# Editing a minibinder against Thalassospira CheY

The target was the chemotaxis protein CheY from Thalassospira.

Target sequence: MVSIIDDDESVRSATASLLRSLGYNVRTFSEARSFLDHPERDDTTCIITDIQMPSMTGLELQQVLLAEHSQIPMIFVTGFPNEQSEKVVRRNGAKGFFAKPFQAQELIDCLEDILSRSD

Starting binder sequence: EYEFERRFREFLSDERAEHLLDWVEGQIEKIAKSDKGDEEEFDDIIEVVLSIIKKQAIRNGVDLRLVLKEIRVEFAQEFRSMLEEKRREARHQ

Co-folded model of the target and the binder:
């Protein structure tokens, strides 16, 4: 299961459609808390999350999951890329960091590398 | 509705083909609402679609090498038609 977390419906829907067309099982969330509170969240094999979201940012989500000792690989997307954000998420173990609008093939390649090696 | 959707179903399940169509439509709609030069983005859409179809064809044991050029031309023509349609719709909003 790939979990997609993004408050932008357009991006959330497009990313879900792309991954489902590849044959992945996808669950979507408009908020990071909804993912954290989901009763079946542990079936997630990769998280694709926006950084800038209301209430809980993708960075805060990463910190929560690190504190819980989560091993789930994370890919970050952002409309406001900067080197500081990228360094922080990568230091904390992010497997990918992409600026919006992101190139679909780059996300696909990153995801397939993660899932083919980890699963 | 679209001829390229029939082509998707030659390789993908109905469900996956529908998701791919939704993705393509959404990407082309975004290009239609932008006034920027978009040939690179348009080509990227085609390459993503071909990548998905080629991977599934390999799993199905189908060799696409002889028909890939024809399929690429077909998608380019049909996706351009969709882009023009979406541009007309965007001007009415």
């Amino acid at each position: 299961m790939v979990s997609i977390i993004d408050d932008d419906e357009s991006v959330r829907s497009a990313t879900a459609s792309l991954l489902r067309s590849l044959g992945y099982n996808v669950r979507t969330f408009s908020e990071a808390r909804s993912f954290l509170d989901h009763p079946e969240r542990d079936d997630t094999t990769c998280i694709i999350t926006d950084i800038q979201m209301p209430s809980m940012t993708g960075l805060e989500l990463q910190q929560v999951l690190l504190a819980e000792h989560s091993q789930i690989p994370m890919i970050f997307v952002t409309g406001f890329p900067n080197e500081q954000s990228e360094k922080v998420v990568r230091r904390n173990g992010a497997k990918g960091f992409f600026a919006k609008p992101f190139q679909a093939q780059e996300l696909i390649d990153c995801l397939e590398d993660i899932l083919s090696r980890s699963d | 509705e679209y001829e390229f959707e029939r082509r998707f179903r030659e390789f993908l399940s109905d469900e996956r083909a529908e998701h791919l169509l939704d993705w393509v439509e959404g990407q082309i709609e975004k290009i239609a609402k932008s006034d920027k030069g978009d040939e690179e983005e348009f080509d990227d859409i085609i390459e993503v679609v071909l990548s998905i179809i080629k991977k599934q064809a390999i799993r199905n044991g189908v060799d696409l090498r002889l028909v890939l050029k024809e399929i690429r031309v077909e998608f380019a023509q049909e996706f351009r038609s969709m882009l023009e349609e979406k541009r007309r719709e965007a001007r009415h909003q």

All structures and outcomes here were predicted computationally, and none was checked by experiment.

## Candidate 1: Ile52Leu

Ile52, in the binder's third helix, rested against target Leu22. Bearing Ile52Leu, the binder was predicted to bind far less strongly, and the starting design remained the incumbent. The complex could not be modelled reliably. Leucine is equally hydrophobic but branches farther from the backbone, so shape probably mattered here.

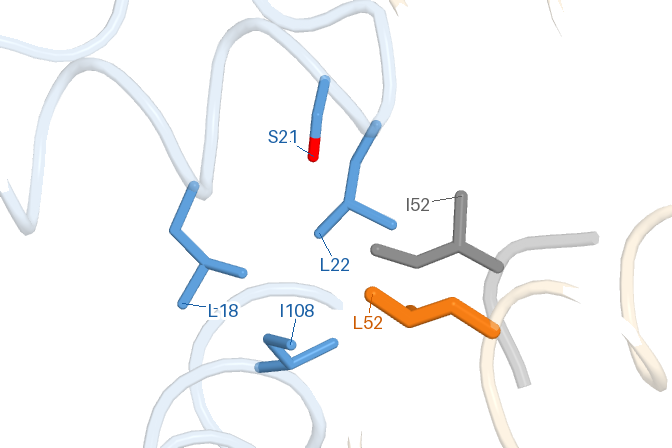
Ile52Leu near target Leu18, Ser21, Leu22 and Ile108, with the old side chain gray, the new one orange and target residues blue. In every panel, a dashed line is a polar contact in that particular model; only those that persist from model to model count as bonds in the text.

## Candidate 2: Arg16Lys and Asp44Glu

Arg16, in the binder's second helix, hydrogen-bonded to the backbone of target Ser21 and lay against Ser21, Leu22 and Gly23. Asp44, in the third helix, grazed target Gln103. Our model suggested that the pair hindered recognition, and it was dropped. No dependable binding mode emerged. Both edits preserved charge, but lysine lacks arginine's broad hydrogen-bonding guanidinium group, which may have mattered, although Asp44Glu could have contributed too.

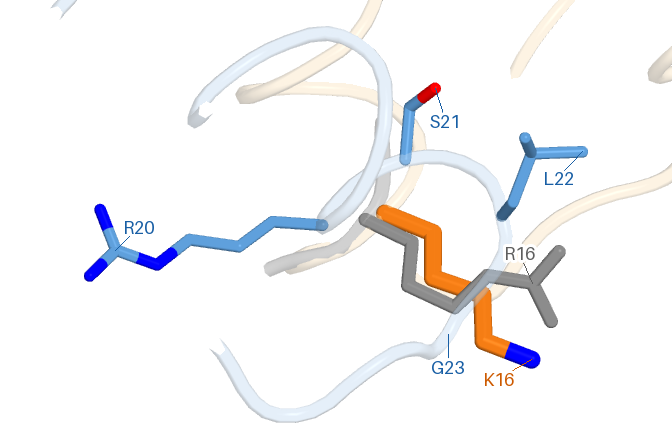
Arg16Lys beside target Arg20, Ser21, Leu22 and Gly23.

## Candidate 3: Arg16Leu

This edit changed only Arg16, the binder's link to the target Ser21 backbone. As a result of Arg16Leu, predicted affinity fell sharply, and the incumbent stayed. The binder's placement became uncertain. Leucine's shorter side chain cannot donate a hydrogen bond, suggesting that hydrophobic contact alone was insufficient here.

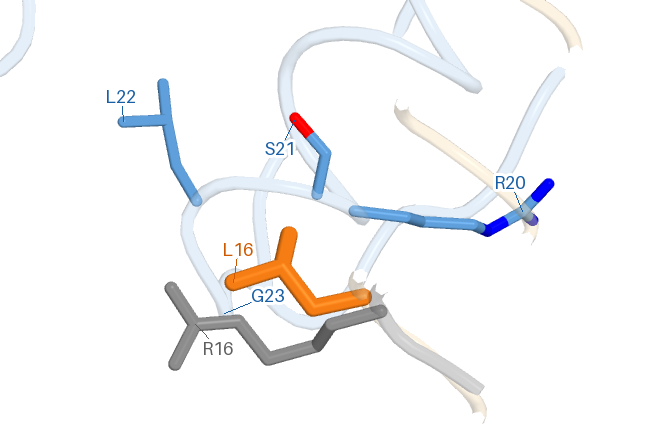
Arg16Leu, overlaid on the earlier design's pose, with target Arg20, Ser21, Leu22 and Gly23.

## Candidate 4: Gln27Met and Arg59Lys

Gln27, in the binder's second helix, brushed target Ala14, while Arg59, in the third, had no lasting contact with the target. The two edits were expected to raise affinity, and this candidate became the incumbent. Neither new residue touched the target consistently, so the contacts did not explain the gain or show which edit supplied it.

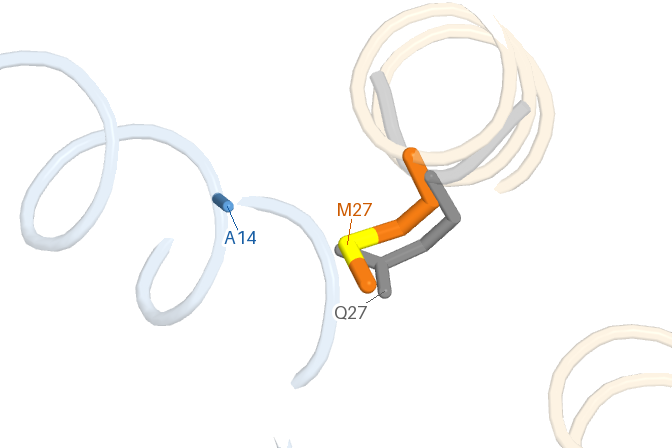
Gln27Met near target Ala14.

## Candidate 5: Asp14Pro

Asp14, in the binder's second helix, made no regular contact with the target. Bearing Asp14Pro, the binder had about the same predicted binding strength, and the edit was not kept. Pro14 also stayed clear of the target. Proline often disrupts helices, but this position apparently tolerated it.

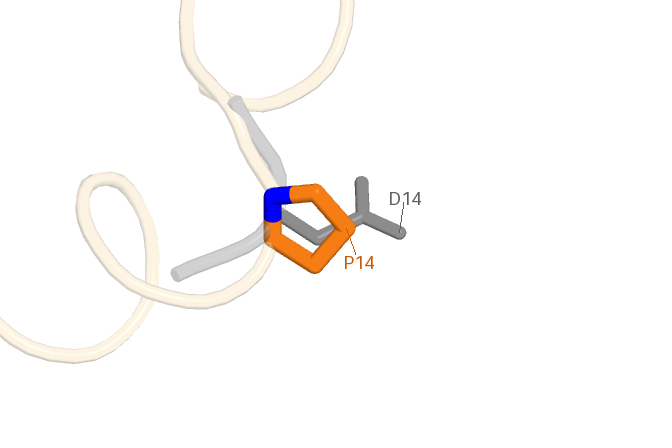
Asp14Pro, with no target residue close enough to be drawn.

## Candidate 6: His19Asn

His19, in the binder's second helix, lay against target Ser17, Arg20 and Ser21. Our model suggested that His19Asn had little effect on recognition, so the incumbent stood. Asn19 kept the same neighbours, although binder Val48 lost contact with target Gln105. This polar patch seemed to accept a smaller polar side chain.

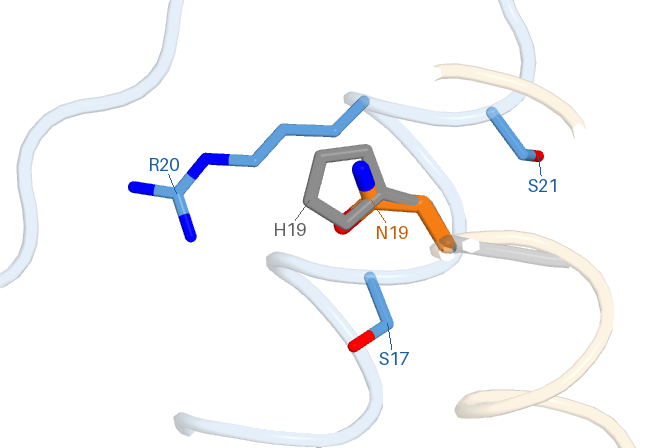
His19Asn beside target Ser17, Arg20 and Ser21.

## Candidate 7: Leu20Asn and Lys30Val

In the binder's second helix, Leu20 leaned on target Ser21, and Lys30 skimmed target Ser10 and Val11. As a result of these edits, computed affinity dropped steeply, and both were discarded. The model could not place the binder with confidence. Asparagine may have spoiled hydrophobic packing, or valine may have weakened the helix, but the effects were not separated.

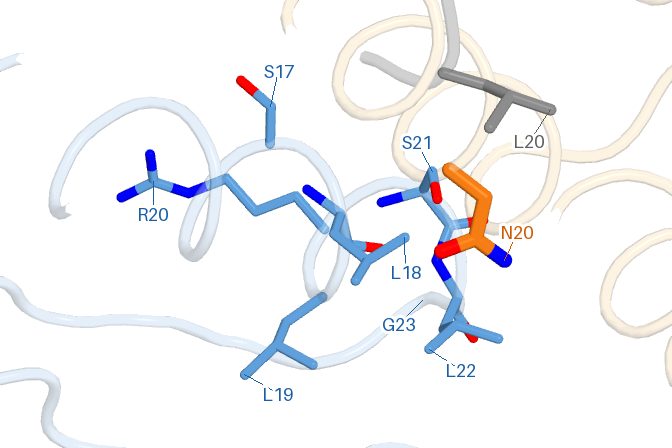
Leu20Asn, overlaid on the earlier design's pose, with target residues Ser17 through Gly23.

## Candidate 8: Ser51Asn

Ser51, in the binder's third helix, hydrogen-bonded to target Gln105. Ser51Asn was expected to raise affinity, and it joined the incumbent. Asn51 kept that hydrogen bond. Its longer side chain, whose amide can both donate and accept, may have met the glutamine at a better distance or angle.

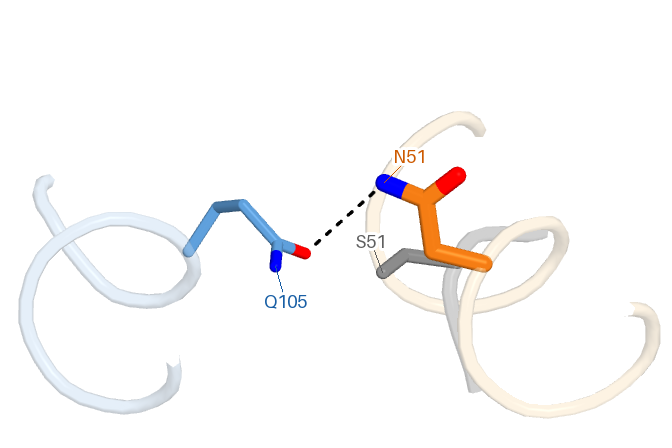
Ser51Asn beside target Gln105.

## Candidate 9: Arg16Tyr and Glu41Pro

Binder Arg16 still bonded to the target Ser21 backbone, and Glu41, in the third helix, touched Phe102 in a target loop. Bearing both substitutions, the binder was predicted to bind much less strongly, and neither was retained. There was no trustworthy model of the complex. Tyrosine's rigid ring probably could not mimic arginine, and proline may also have distorted its helix.

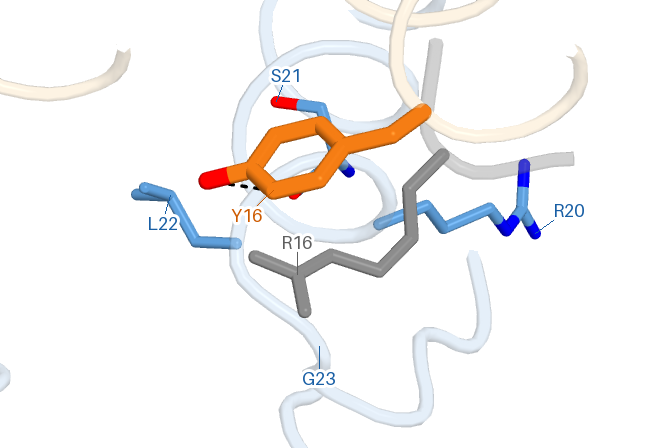
Arg16Tyr beside target Arg20, Ser21, Leu22 and Gly23.

## Candidate 10: Gly26Ala and Glu41Lys

Gly26, in the binder's second helix, had no persistent target contact, while binder Glu41 sat against target Phe102. Our model suggested that the pair enhanced recognition, and it entered the incumbent. Ala26 lightly touched target Ala14, and Lys41 kept the contact with Phe102. Alanine generally stabilizes helices better than glycine, and lysine's hydrocarbon stem and positive charge can suit an aromatic ring. Either edit could have helped.

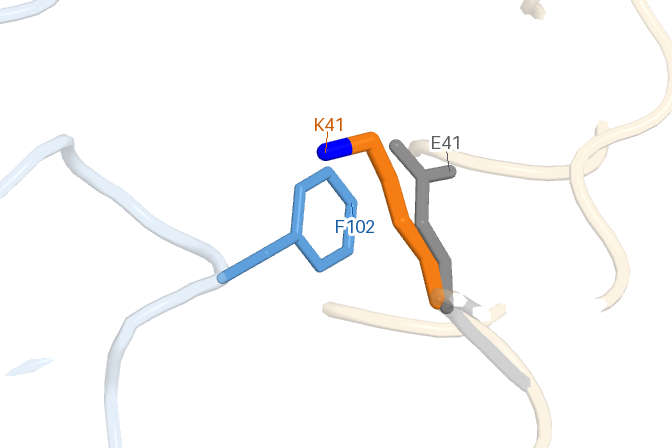
Glu41Lys beside target Phe102.

## Candidate 11: Arg16His and His19Asn

In the incumbent, Arg16 bonded to the target Ser21 backbone and touched Ser21 and Leu22, while His19 met target Ser17, Arg20 and Ser21. As a result of the two edits, predicted affinity decreased, and they were set aside. His16 touched target Ser21 and Gly23 but lost the hydrogen bond and the Leu22 contact. Asn19 kept its neighbours, and binder Lys55 gained packing against target Glu112. Since His19Asn alone had been about neutral in an earlier incumbent, the shorter side chain at position 16 was the likelier cause.

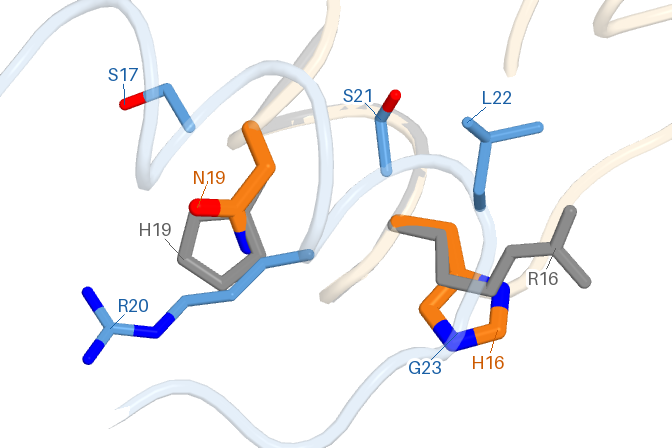
Arg16His and His19Asn with target Ser17, Arg20, Ser21, Leu22 and Gly23.

## Candidate 12: Ile52Ser and Lys55Arg

Binder Ile52 rested on target Leu22, and Lys55, one helical turn away, formed a salt bridge with target Glu112. Together the edits were expected to lower affinity greatly, leaving the incumbent in place. Arg55 bridged to both target Asp109 and Glu112 and lay against the latter. However, Ser52 only grazed Leu22, and binder Trp23 lost contact with target Ala104. The loss of hydrophobic packing probably outweighed any electrostatic benefit, though neither edit was tested alone.

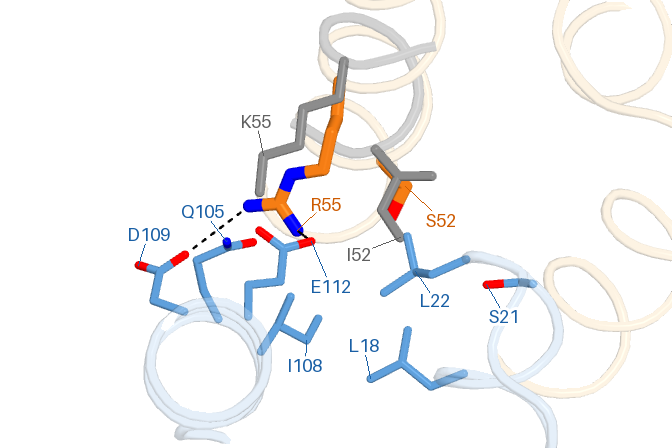
Ile52Ser and Lys55Arg with target Leu18, Ser21, Leu22, Gln105, Ile108, Asp109 and Glu112.

## Candidate 13: Asp35Gly and Ile52Val

Asp35 sat in a binder loop with no stable target contact, while binder Ile52 met target Leu22. Bearing these substitutions, the binder was modelled as binding less strongly, and they were not adopted. Gly35 made no stable contact either, Val52 still reached Leu22, and binder Lys55 gained packing against target Glu112. Valine, one carbon smaller than isoleucine, may have filled the space less well, or glycine may have loosened the loop.

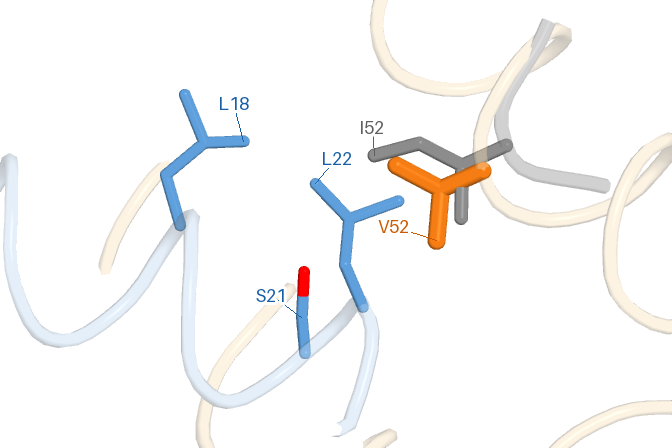
Ile52Val near target Leu18, Ser21 and Leu22.

## Candidate 14: Ile52Val and Val62Ile

The change at Ile52, the binder's contact with target Leu22, was now paired with one at Val62, a binder loop residue without sustained target contact. Our model suggested that the pair severely hindered recognition, and the incumbent stayed. The predicted arrangement was too uncertain to yield contacts. A second loss involving Val52 cast suspicion on it, but the larger drop suggested that the accompanying edit mattered too.

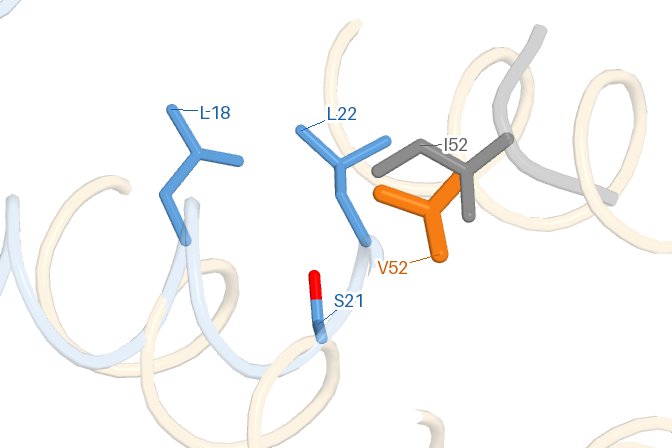
Ile52Val, overlaid on the earlier design's pose, with target Leu18, Ser21 and Leu22.

## Candidate 15: Arg16His and Ile52Val

Binder Arg16 and Ile52 both touched target Leu22, with Arg16 also bonding to the target Ser21 backbone. As a result of the combined edits, predicted affinity fell substantially, and the candidate was dropped. No reliable complex was obtained. Shortening both side chains plausibly undermined the same patch of the interface.

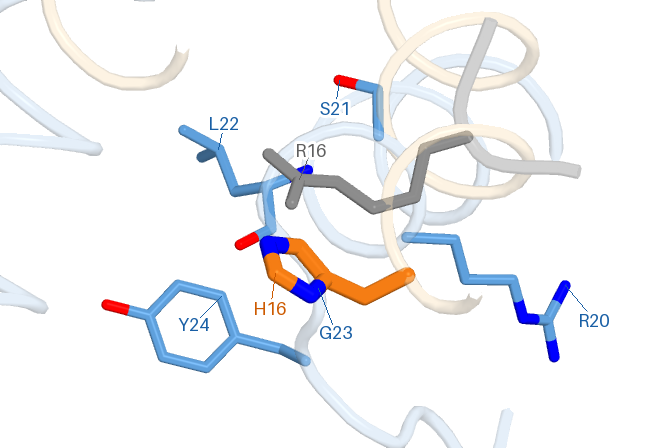
Arg16His, overlaid on the earlier design's pose, with target Arg20, Ser21, Leu22, Gly23 and Tyr24.

## Candidate 16: Ile31Leu

Ile31, in the binder's second helix, lay against target Phe102. Ile31Leu was expected to leave affinity roughly intact, and it was not carried forward. Leu31 kept the contact, suggesting that this loop phenylalanine was undemanding about the branching of its hydrophobic partner.

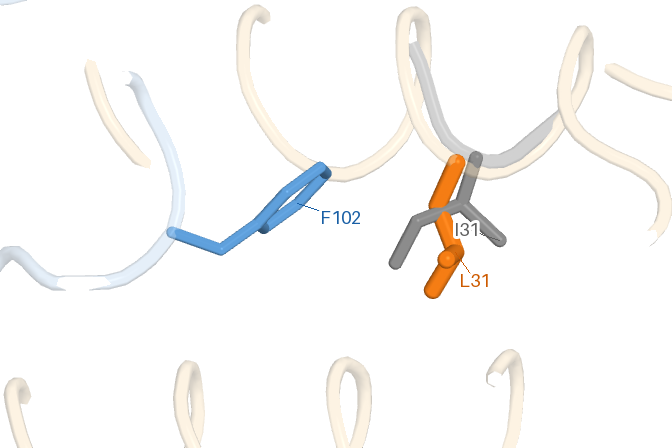
Ile31Leu beside target Phe102.

## The final design

The best design was candidate 10, carrying Gly26Ala, Gln27Met, Glu41Lys, Ser51Asn and Arg59Lys. It was predicted to bind far better than the starting design, with a confidently modelled interface.

Final binder sequence: EYEFERRFREFLSDERAEHLLDWVEAMIEKIAKSDKGDEEKFDDIIEVVLNIIKKQAIKNGVDLRLVLKEIRVEFAQEFRSMLEEKRREARHQ

In this complex, binder Met27 lay against target Pro101 and Phe102, contacts it had not held when introduced. Binder Lys30 touched Pro101, and Asn51 both hydrogen-bonded to and rested against target Gln105.

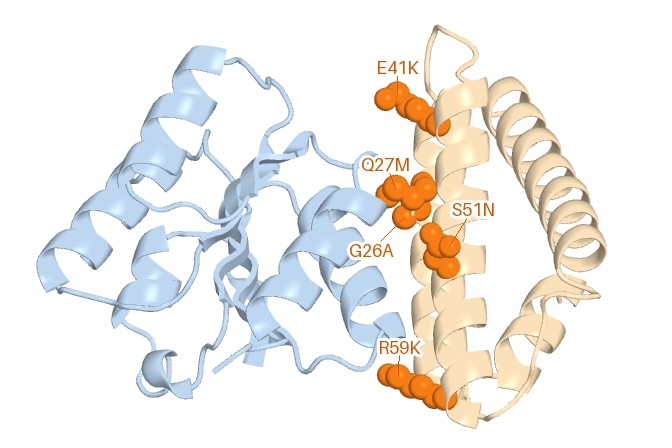
The whole final complex, with the target pale blue, the binder pale orange and side chains that differ from the start as orange spheres.

## What this target wants from a binder

Around target Ser21 and Leu22, the predictions favored arginine at binder position 16, reaching the backbone, and isoleucine at 52, supplying hydrophobic bulk of a particular shape. Every candidate that replaced either fared worse, even with similar residues, although only the leucine replacements were tested alone. Leu20 also appeared worth keeping, on evidence from a paired edit, while position 19 accepted histidine or asparagine.

Binder Trp23 spanned target Ala14, Ser17, Leu18 and Ala104, and Val48 met Gln105, but neither was varied. The predictions preferred asparagine to serine at 51, opposite target Gln105, and retained a positive residue at 55, opposite Glu112. Around target Pro101 and Phe102, the favored design offered hydrocarbon surface from Met27, Lys30, Lys41 and Ile31, for which leucine served about as well.

The predictions argued chiefly against losing the backbone hydrogen bond at 16, shrinking or reshaping the side chain at 52, and relying on an extra salt bridge to make up for lost packing.